# Nanobody substitutions against a LuxR family regulator

The target was a LuxR family transcriptional regulator from Pseudomonas endophytica, possibly a single domain of the full protein. The site was a patch of helices and adjoining loops that mixed hydrophobic and charged side chains. All structures and binding effects described here were computed, and none was measured.

Target sequence: MHQPQSVTSGQSTRRTKQIQNSEISVSAIKLTPKEKEVLAWGAMGKTSWEIALILKCTESGVNFHFGNIRHKFGVSSRASALIKATALGLVTPY

Starting nanobody: DVQLQASGGGSVQAGGSLRLSCVASQNISSIDLLGWYRQVPGSQRERVALIYKDSTMYAGSVEGRFTISRDNAKNSIYLQMNNLKPEDSAVYYCRASDRRSYWGQGTQVTVSS

Structure prediction before any mutation:
Amino acid sequence: MHQPQSVTSGQSTRRTKQIQNSEISVSAIKLTPKEKEVLAWGAMGKTSWEIALILKCTESGVNFHFGNIRHKFGVSSRASALIKATALGLVTPY
Amino acid sequence: DVQLQASGGGSVQAGGSLRLSCVASQNISSIDLLGWYRQVPGSQRERVALIYKDSTMYAGSVEGRFTISRDNAKNSIYLQMNNLKPEDSAVYYCRASDRRSYWGQGTQVTVSS
């Protein structure tokens, strides 16, 4: 289940109240479609080996995508990336 | 919660075969990801085999010798192990995973040379 992304970021169009609907990844964080898939499965507790089977790709490829996600989120671990993604409403872990 | 009961372990000579079974306490037909892992004392639990829908994947050390399967009517997961080697000796754990992860209690496999 995906949850809303809400961020108070810039100033440029603050019309005061409608800013709660902003997308966090609009200007600073852009995930590729594969990165979004990998992140979503990781948030459901799947390992890279399991995600490789689910997405029909290599485990090395999955790990590469998690590395890019960590870099884009500015974190050093997969666990921190998942926590930040949850806080940003990009994933809903169970 | 789902409980998984693994069985079918035992002692066998190298080159032999065993079939492990894992029966779930609840219906698992909607759980797409199932697997087997194994662990020797003092080591991390290591991957053995996965099945996701109709696709399978194996650790390189067991590929060609082990086969994972599922039988939704019997609510069961299987691991057929052929041409067993002493390094296959371990406690084998079944795994089922959807939004949560469930593990069996393990069944011991001992392969003597």

Residues are numbered sequentially along each chain, not by an antibody scheme, and every substitution was in the binder. In the starting model, CDR2 residues Leu50, Tyr52 and Met57 covered the target's Trp49, Leu53 and Ile54. Framework residues Tyr37 and Arg47 also met that tryptophan, while CDR1 and CDR3 reached the target's Lys46 and Glu50.

Trial 1. Tyr52→Lys was predicted to weaken binding relative to the starting design, which remained the current lead. Lysine lay against target Leu53 and Ile54, as tyrosine had, but a flexible, charged chain probably covered these hydrophobic residues less well than a ring. Elsewhere, binder Met57 gained contact with target Ala52, and binder Arg99 lost it with target Met44.

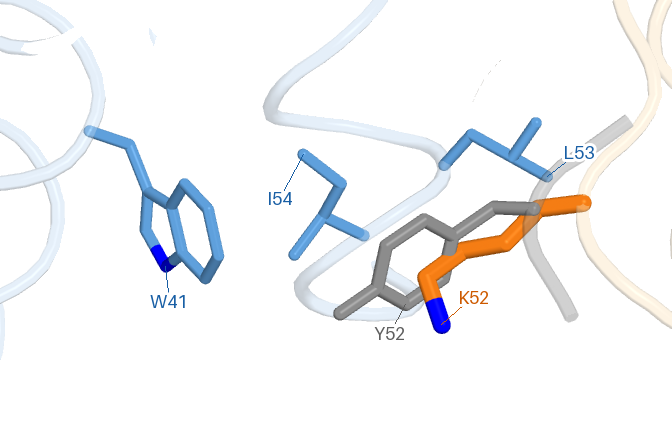
Tyr52→Lys near target Trp41, Leu53 and Ile54, with the old side chain in gray, the new one in orange and target residues in blue. Each close-up shows one of several predicted models, with close polar atoms joined by dashes; the description keeps to bonds found in a majority of the models.

Trial 2. With Leu33→Glu and Ser55→Ile, predicted affinity decreased sharply, and both were dropped. Leu33 had rested against target Lys46 and Glu50, and Ser55 had hydrogen-bonded to target Lys56. The variant could not be placed reliably. Repulsion between the new glutamate and target Glu50 was plausible, but neither substitution was tested alone.

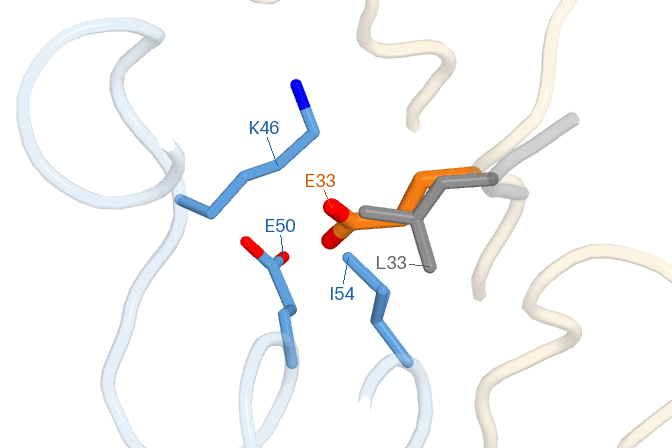
Leu33→Glu, overlaid on the earlier design's pose, with target Lys46, Glu50 and Ile54.

Trial 3. Arg95→Lys in CDR3 was predicted to strengthen binding, and the variant became the current lead. Arginine had both lain against target Glu50 and formed a salt bridge with it, whereas lysine kept only the salt bridge. The smaller charged group may have fitted more easily, although the contacts alone did not explain the gain.

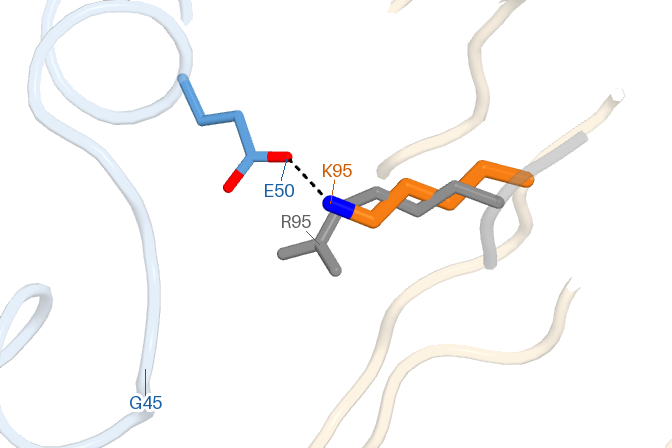
Arg95→Lys with target Gly45 and Glu50.

Trial 4. The combination of Ser55→Pro, Tyr58→His, Lys95→Val and Arg99→Ser was far inferior to the current lead by the score, and it gave no dependable model of the complex. Ser55 and Tyr58 had only grazed the target in the lead, but Lys95 had paired with target Glu50 and Arg99 had leaned on target Tyr94. Removing those positive side chains may have been costly, as may constraining the CDR2 backbone with proline.

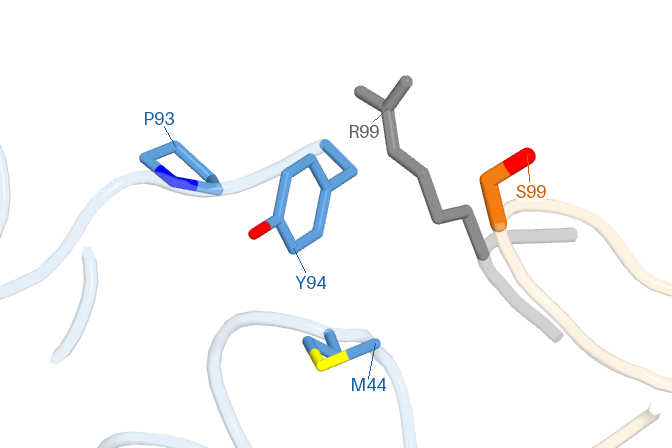
Arg99→Ser, overlaid on the earlier design's pose, with target Met44, Pro93 and Tyr94.

Trial 5. Asp98→Ser was predicted to be harmless but offered no clear gain, so the current lead stood. Both residues hydrogen-bonded to target Lys46 through their backbone, which probably explained why this CDR3 position could give up its charge.

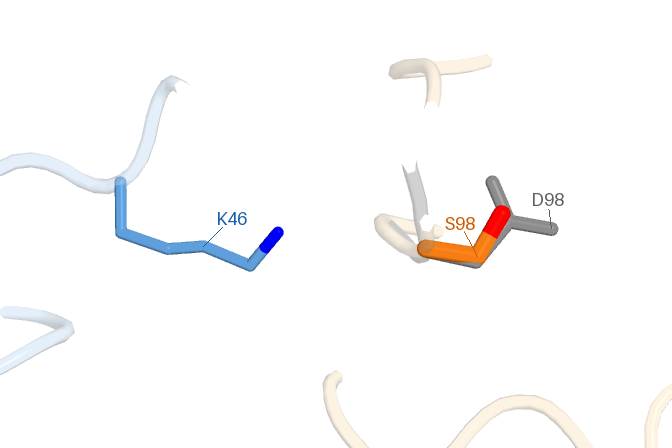
Asp98→Ser with target Lys46.

Trial 6. Tyr52→Gly brought a large decrease in predicted affinity and was not kept. The ring had covered target Leu53 and Ile54, and glycine scarcely reached the former. Binder Leu33 and Met57 picked up contacts with target Ile54 and Ala52, respectively, and binder Asp54 formed a salt bridge with target Lys56, but these did not compensate. Together with trial 1, this suggested that lysine replaced some of the ring's packing and glycine almost none.

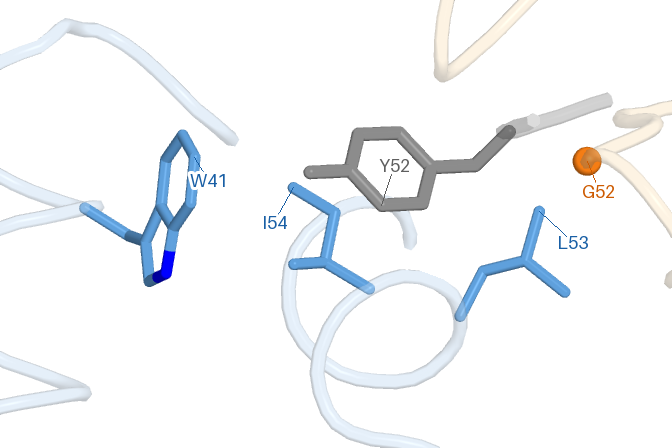
Tyr52→Gly with target Trp41, Leu53 and Ile54.

Trial 7. Met57→Leu left predicted affinity essentially unchanged, and methionine stayed. Either side chain sat against target Trp49 and Leu53, as one might expect from an exchange between hydrophobic residues of similar size.

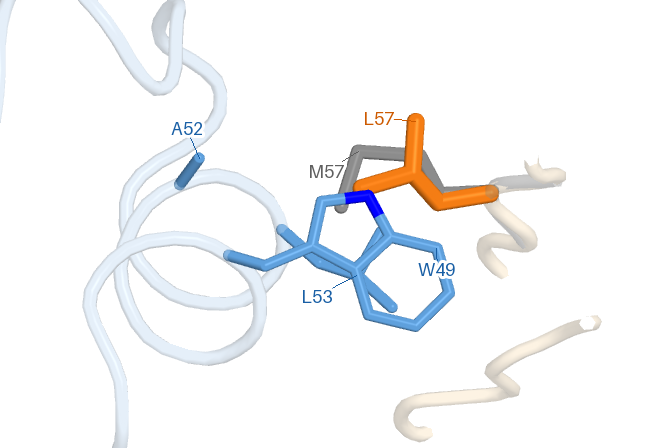
Met57→Leu with target Trp49, Ala52 and Leu53.

Trial 8. Together, Leu33→Arg, Leu50→Gln, Tyr52→Asn and Lys95→Trp were predicted to be very harmful and were discarded. The leucines and tyrosine had covered target Lys46, Trp49, Glu50, Leu53 and Ile54, and the lysine had supplied a salt bridge to that glutamate. No trustworthy binding geometry emerged. The set made a largely hydrophobic face polar and removed a charge pair, either of which could have contributed.

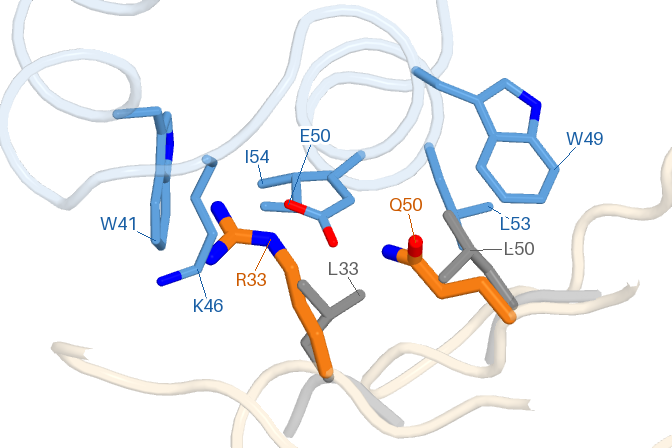
Leu33→Arg and Leu50→Gln, overlaid on the earlier design's pose, with target Lys46, Trp49, Glu50 and Leu53.

Trial 9. Thr56→Leu in CDR2 was inferior by the score, so threonine was retained. Both residues merely brushed target Leu53, and the contacts offered no explanation for the difference.

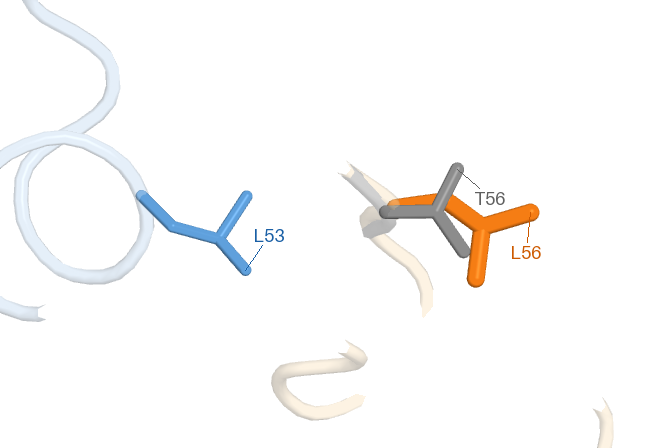
Thr56→Leu with target Leu53.

Trial 10. Leu33→Lys, Leu50→Ser, Ser55→Trp and Ser97→Gln were jointly predicted to weaken binding greatly, and none was carried forward. The serines had been marginal contacts in the current lead, whereas the leucines had spanned target Lys46, Trp49, Glu50 and Leu53. The variant's placement was uncertain, so lost hydrophobic packing and crowding by the larger side chains could only be conjectured.

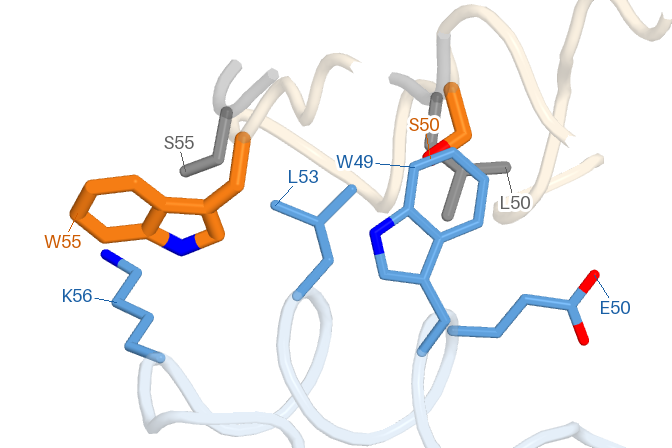
Ser55→Trp and Leu50→Ser, overlaid on the earlier design's pose, with target Trp49, Glu50, Leu53 and Lys56.

Trial 11. Pairing Leu33→Ala with Tyr58→Phe decreased predicted affinity, leaving the current lead in place. Alanine gave up leucine's packing against target Lys46 and Glu50, while position 58 still only skimmed target Trp49. Binder Asp32 gained contact with target Trp41 and a salt bridge with target Lys46, but binder Tyr37 lost its hydrogen bond to target Glu50. Alanine was probably too small, though a cost from phenylalanine could not be excluded.

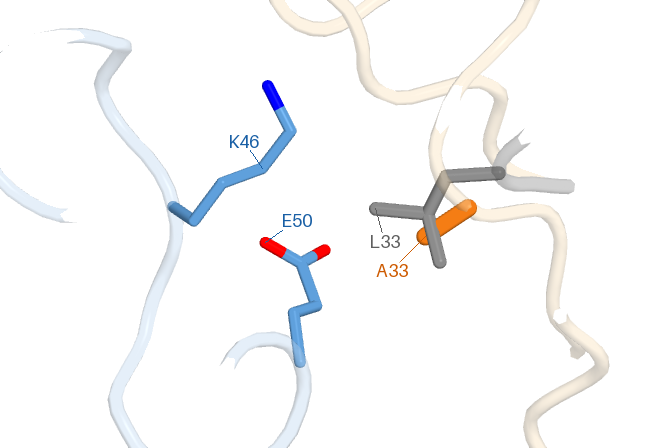
Leu33→Ala with target Lys46 and Glu50.

Trial 12. Pairing Leu33→Val with Asp98→Ser increased predicted affinity, and both entered the current lead. Valine met target Glu50 and Ile54, where leucine had met Lys46 and Glu50, and Ser98 preserved the backbone hydrogen bond to target Lys46. Binder Met57 also reached target Ala52. Because the serine alone had been neutral in trial 5, valine was the likely source of the gain. As with alanine, the binder gained the Asp32 salt bridge and lost the Tyr37 hydrogen bond, so valine's advantage more probably lay in its own packing.

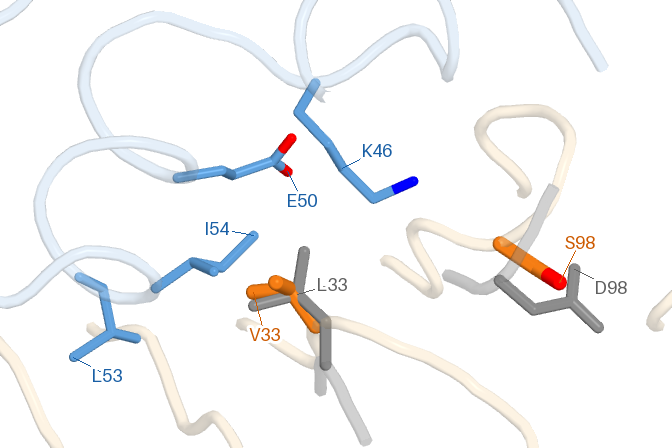
Leu33→Val and Asp98→Ser with target Lys46, Glu50, Leu53 and Ile54.

Trial 13. A variant carrying Asp32→Thr, Ile51→Val, Met57→Arg and Arg100→Gly was superior by the score and became the current lead. Arg57 gave up methionine's contact with target Trp49, stayed against target Ala52 and Leu53, and hydrogen-bonded to the backbone of target Ala52 and Cys57. Gly100 made a main-chain hydrogen bond to the backbone of target Met44, where arginine had made no lasting contact. Position 51 remained peripheral. Thr32 lost aspartate's contacts with target Trp41 and Lys46, including the salt bridge, but binder Ile31 took up both partners and binder Val33 also met the lysine. Arginine's reach toward backbone carbonyls and glycine's flexibility may both have helped, though neither was isolated.

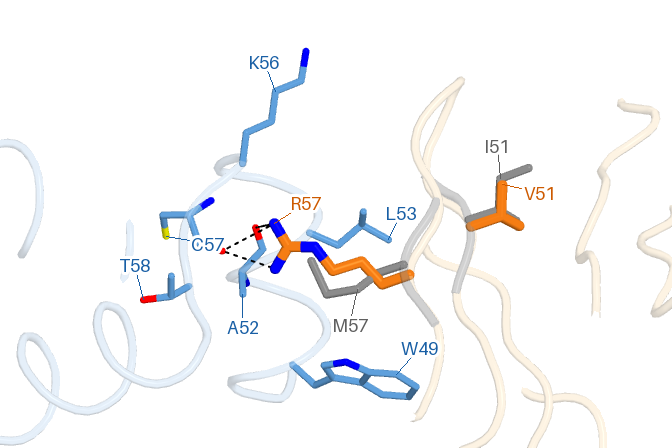
Met57→Arg and Ile51→Val with target Trp49, Ala52, Leu53 and Cys57.

Trial 14. Val33→Leu and Gly100→Arg, both returns to starting residues, were predicted to be harmful as a pair and were not adopted. Leucine lacked valine's contact with target Ile54, and arginine lost the backbone bond to target Met44. Binder Ile31 released target Trp41 and Lys46, and binder Ser55 lost its packing against target Leu53. Hydrogen bonds returned from binder Tyr37 to target Glu50 and from binder Ser97 to target Lys46, but apparently did not make up the difference.

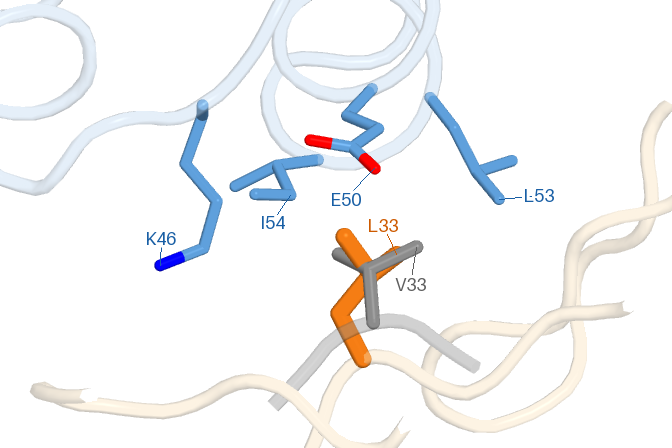
Val33→Leu with target Lys46, Glu50, Leu53 and Ile54.

Trial 15. Leu50→Lys with Lys95→Asn was predicted to weaken binding, and the current lead was kept. Asn95 made no stable contact, and Lys50 took over the salt bridge to target Glu50 while losing leucine's contact with target Leu53. Binder Tyr37 came away from target Trp49, binder Arg57 traded target Ala52 for that tryptophan, and binder Tyr52 reached target Trp41. Relocating the positive charge seemed a poor substitute for having both a hydrophobic residue at 50 and a cation at 95.

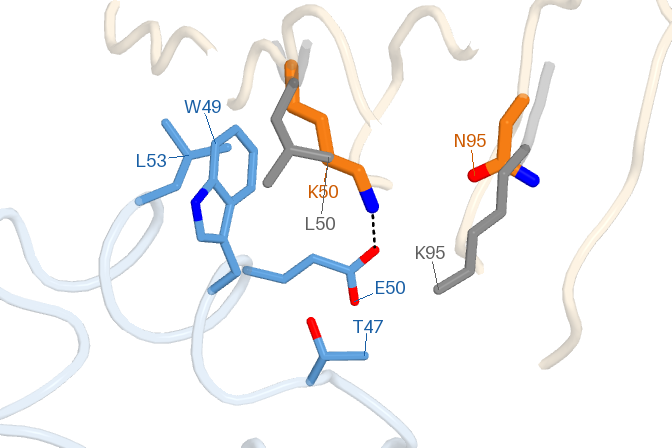
Leu50→Lys and Lys95→Asn with target Thr47, Trp49, Glu50 and Leu53.

Trial 16. With Leu50→Phe, Ser97→Tyr, Arg99→Lys and Gly100→His, predicted affinity decreased steeply, and the set was dropped. Leu50 had nestled among target Trp49, Glu50 and Leu53. In CDR3, Ser97 had hydrogen-bonded to target Lys46 and Glu50, Arg99 had touched target Tyr94, and Gly100 had bonded to target Met44. The new rings may have crowded these close approaches, but the modelled complex was too uncertain to tell.

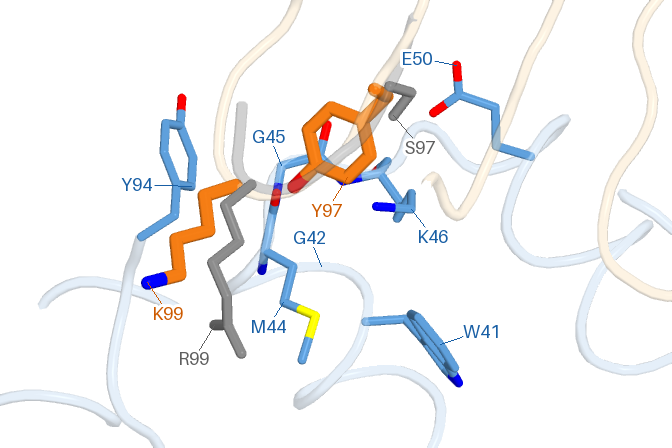
Ser97→Tyr and Arg99→Lys, overlaid on the earlier design's pose, with target Met44, Lys46, Glu50 and Tyr94.

Trial 17. Ile31→Met, Val33→Leu, Ser97→Gln and Ser98→Val gave a variant far inferior to the current lead by the score. Met31 lost isoleucine's hold on target Trp41 and Lys46, and Leu33 again missed target Ile54. Gln97 lay against target Lys46 without serine's hydrogen bonds, and Val98 lost its backbone bond to that lysine. Binder Gly100 also lost its bond to target Met44, although binder Tyr37 regained one to target Glu50. The substitutions together probably displaced CDR1 and CDR3 from the target loop.

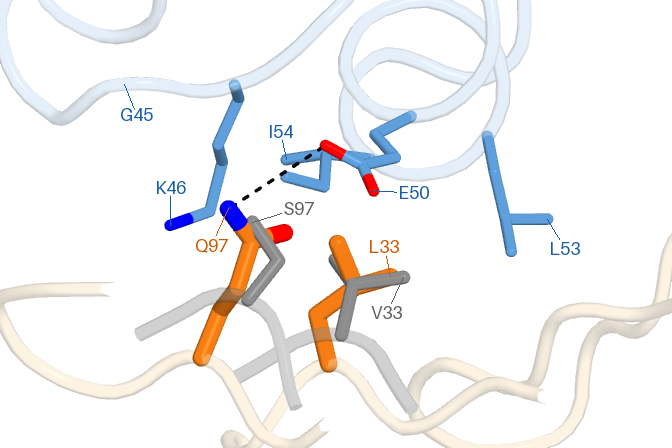
Val33→Leu and Ser97→Gln with target Gly45, Lys46, Glu50 and Ile54.

The best design overall came from trial 13. It carried Asp32→Thr, Leu33→Val, Ile51→Val, Met57→Arg, Arg95→Lys, Asp98→Ser and Arg100→Gly. It was far superior to the starting nanobody by the score, and its interface was predicted with confidence.

Final nanobody: DVQLQASGGGSVQAGGSLRLSCVASQNISSITVLGWYRQVPGSQRERVALVYKDSTRYAGSVEGRFTISRDNAKNSIYLQMNNLKPEDSAVYYCKASSRGSYWGQGTQVTVSS

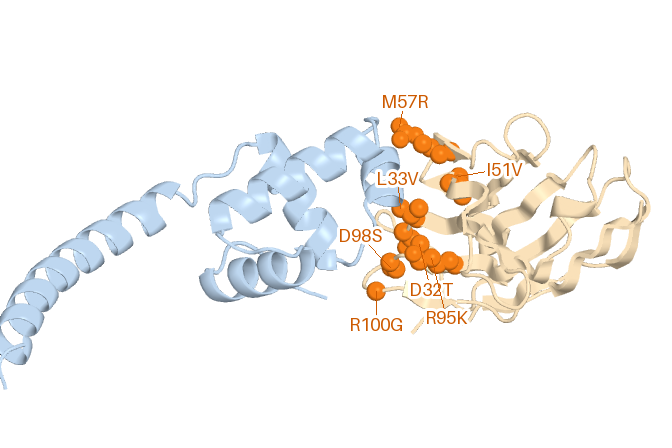
The final complex, with the target in pale blue, the binder in pale orange and side chains that differ from the start as orange spheres.

Against this target, the predictions favored hydrophobic cover for its Trp49, Leu53 and Ile54. The binder supplied this with leucine at 50, an aromatic ring at 52 and valine at 33, which appeared to fit better than leucine or alanine. Binder Tyr37 and Arg47 also lay against the tryptophan, and the arginine paired with target Glu59, though neither was varied. Target Glu50 was best matched by a positive charge at binder position 95, with lysine preferred to arginine. Position 57 accepted methionine or leucine, while arginine added hydrogen bonds to the target backbone as part of a favorable combination.

Around target Trp41, Met44 and Lys46, the predictions favored a close approach by the binder's loops, with isoleucine at 31 and small residues at 97, 98 and 100 making backbone hydrogen bonds, and Arg99 resting on target Tyr94. They argued directly against lysine or glycine at 52 and leucine at 56. On the less direct evidence of combined substitutions, they also disfavored charged or polar residues at 33 and 50, loss of the charge at 95, and bulky side chains at 97 and 100.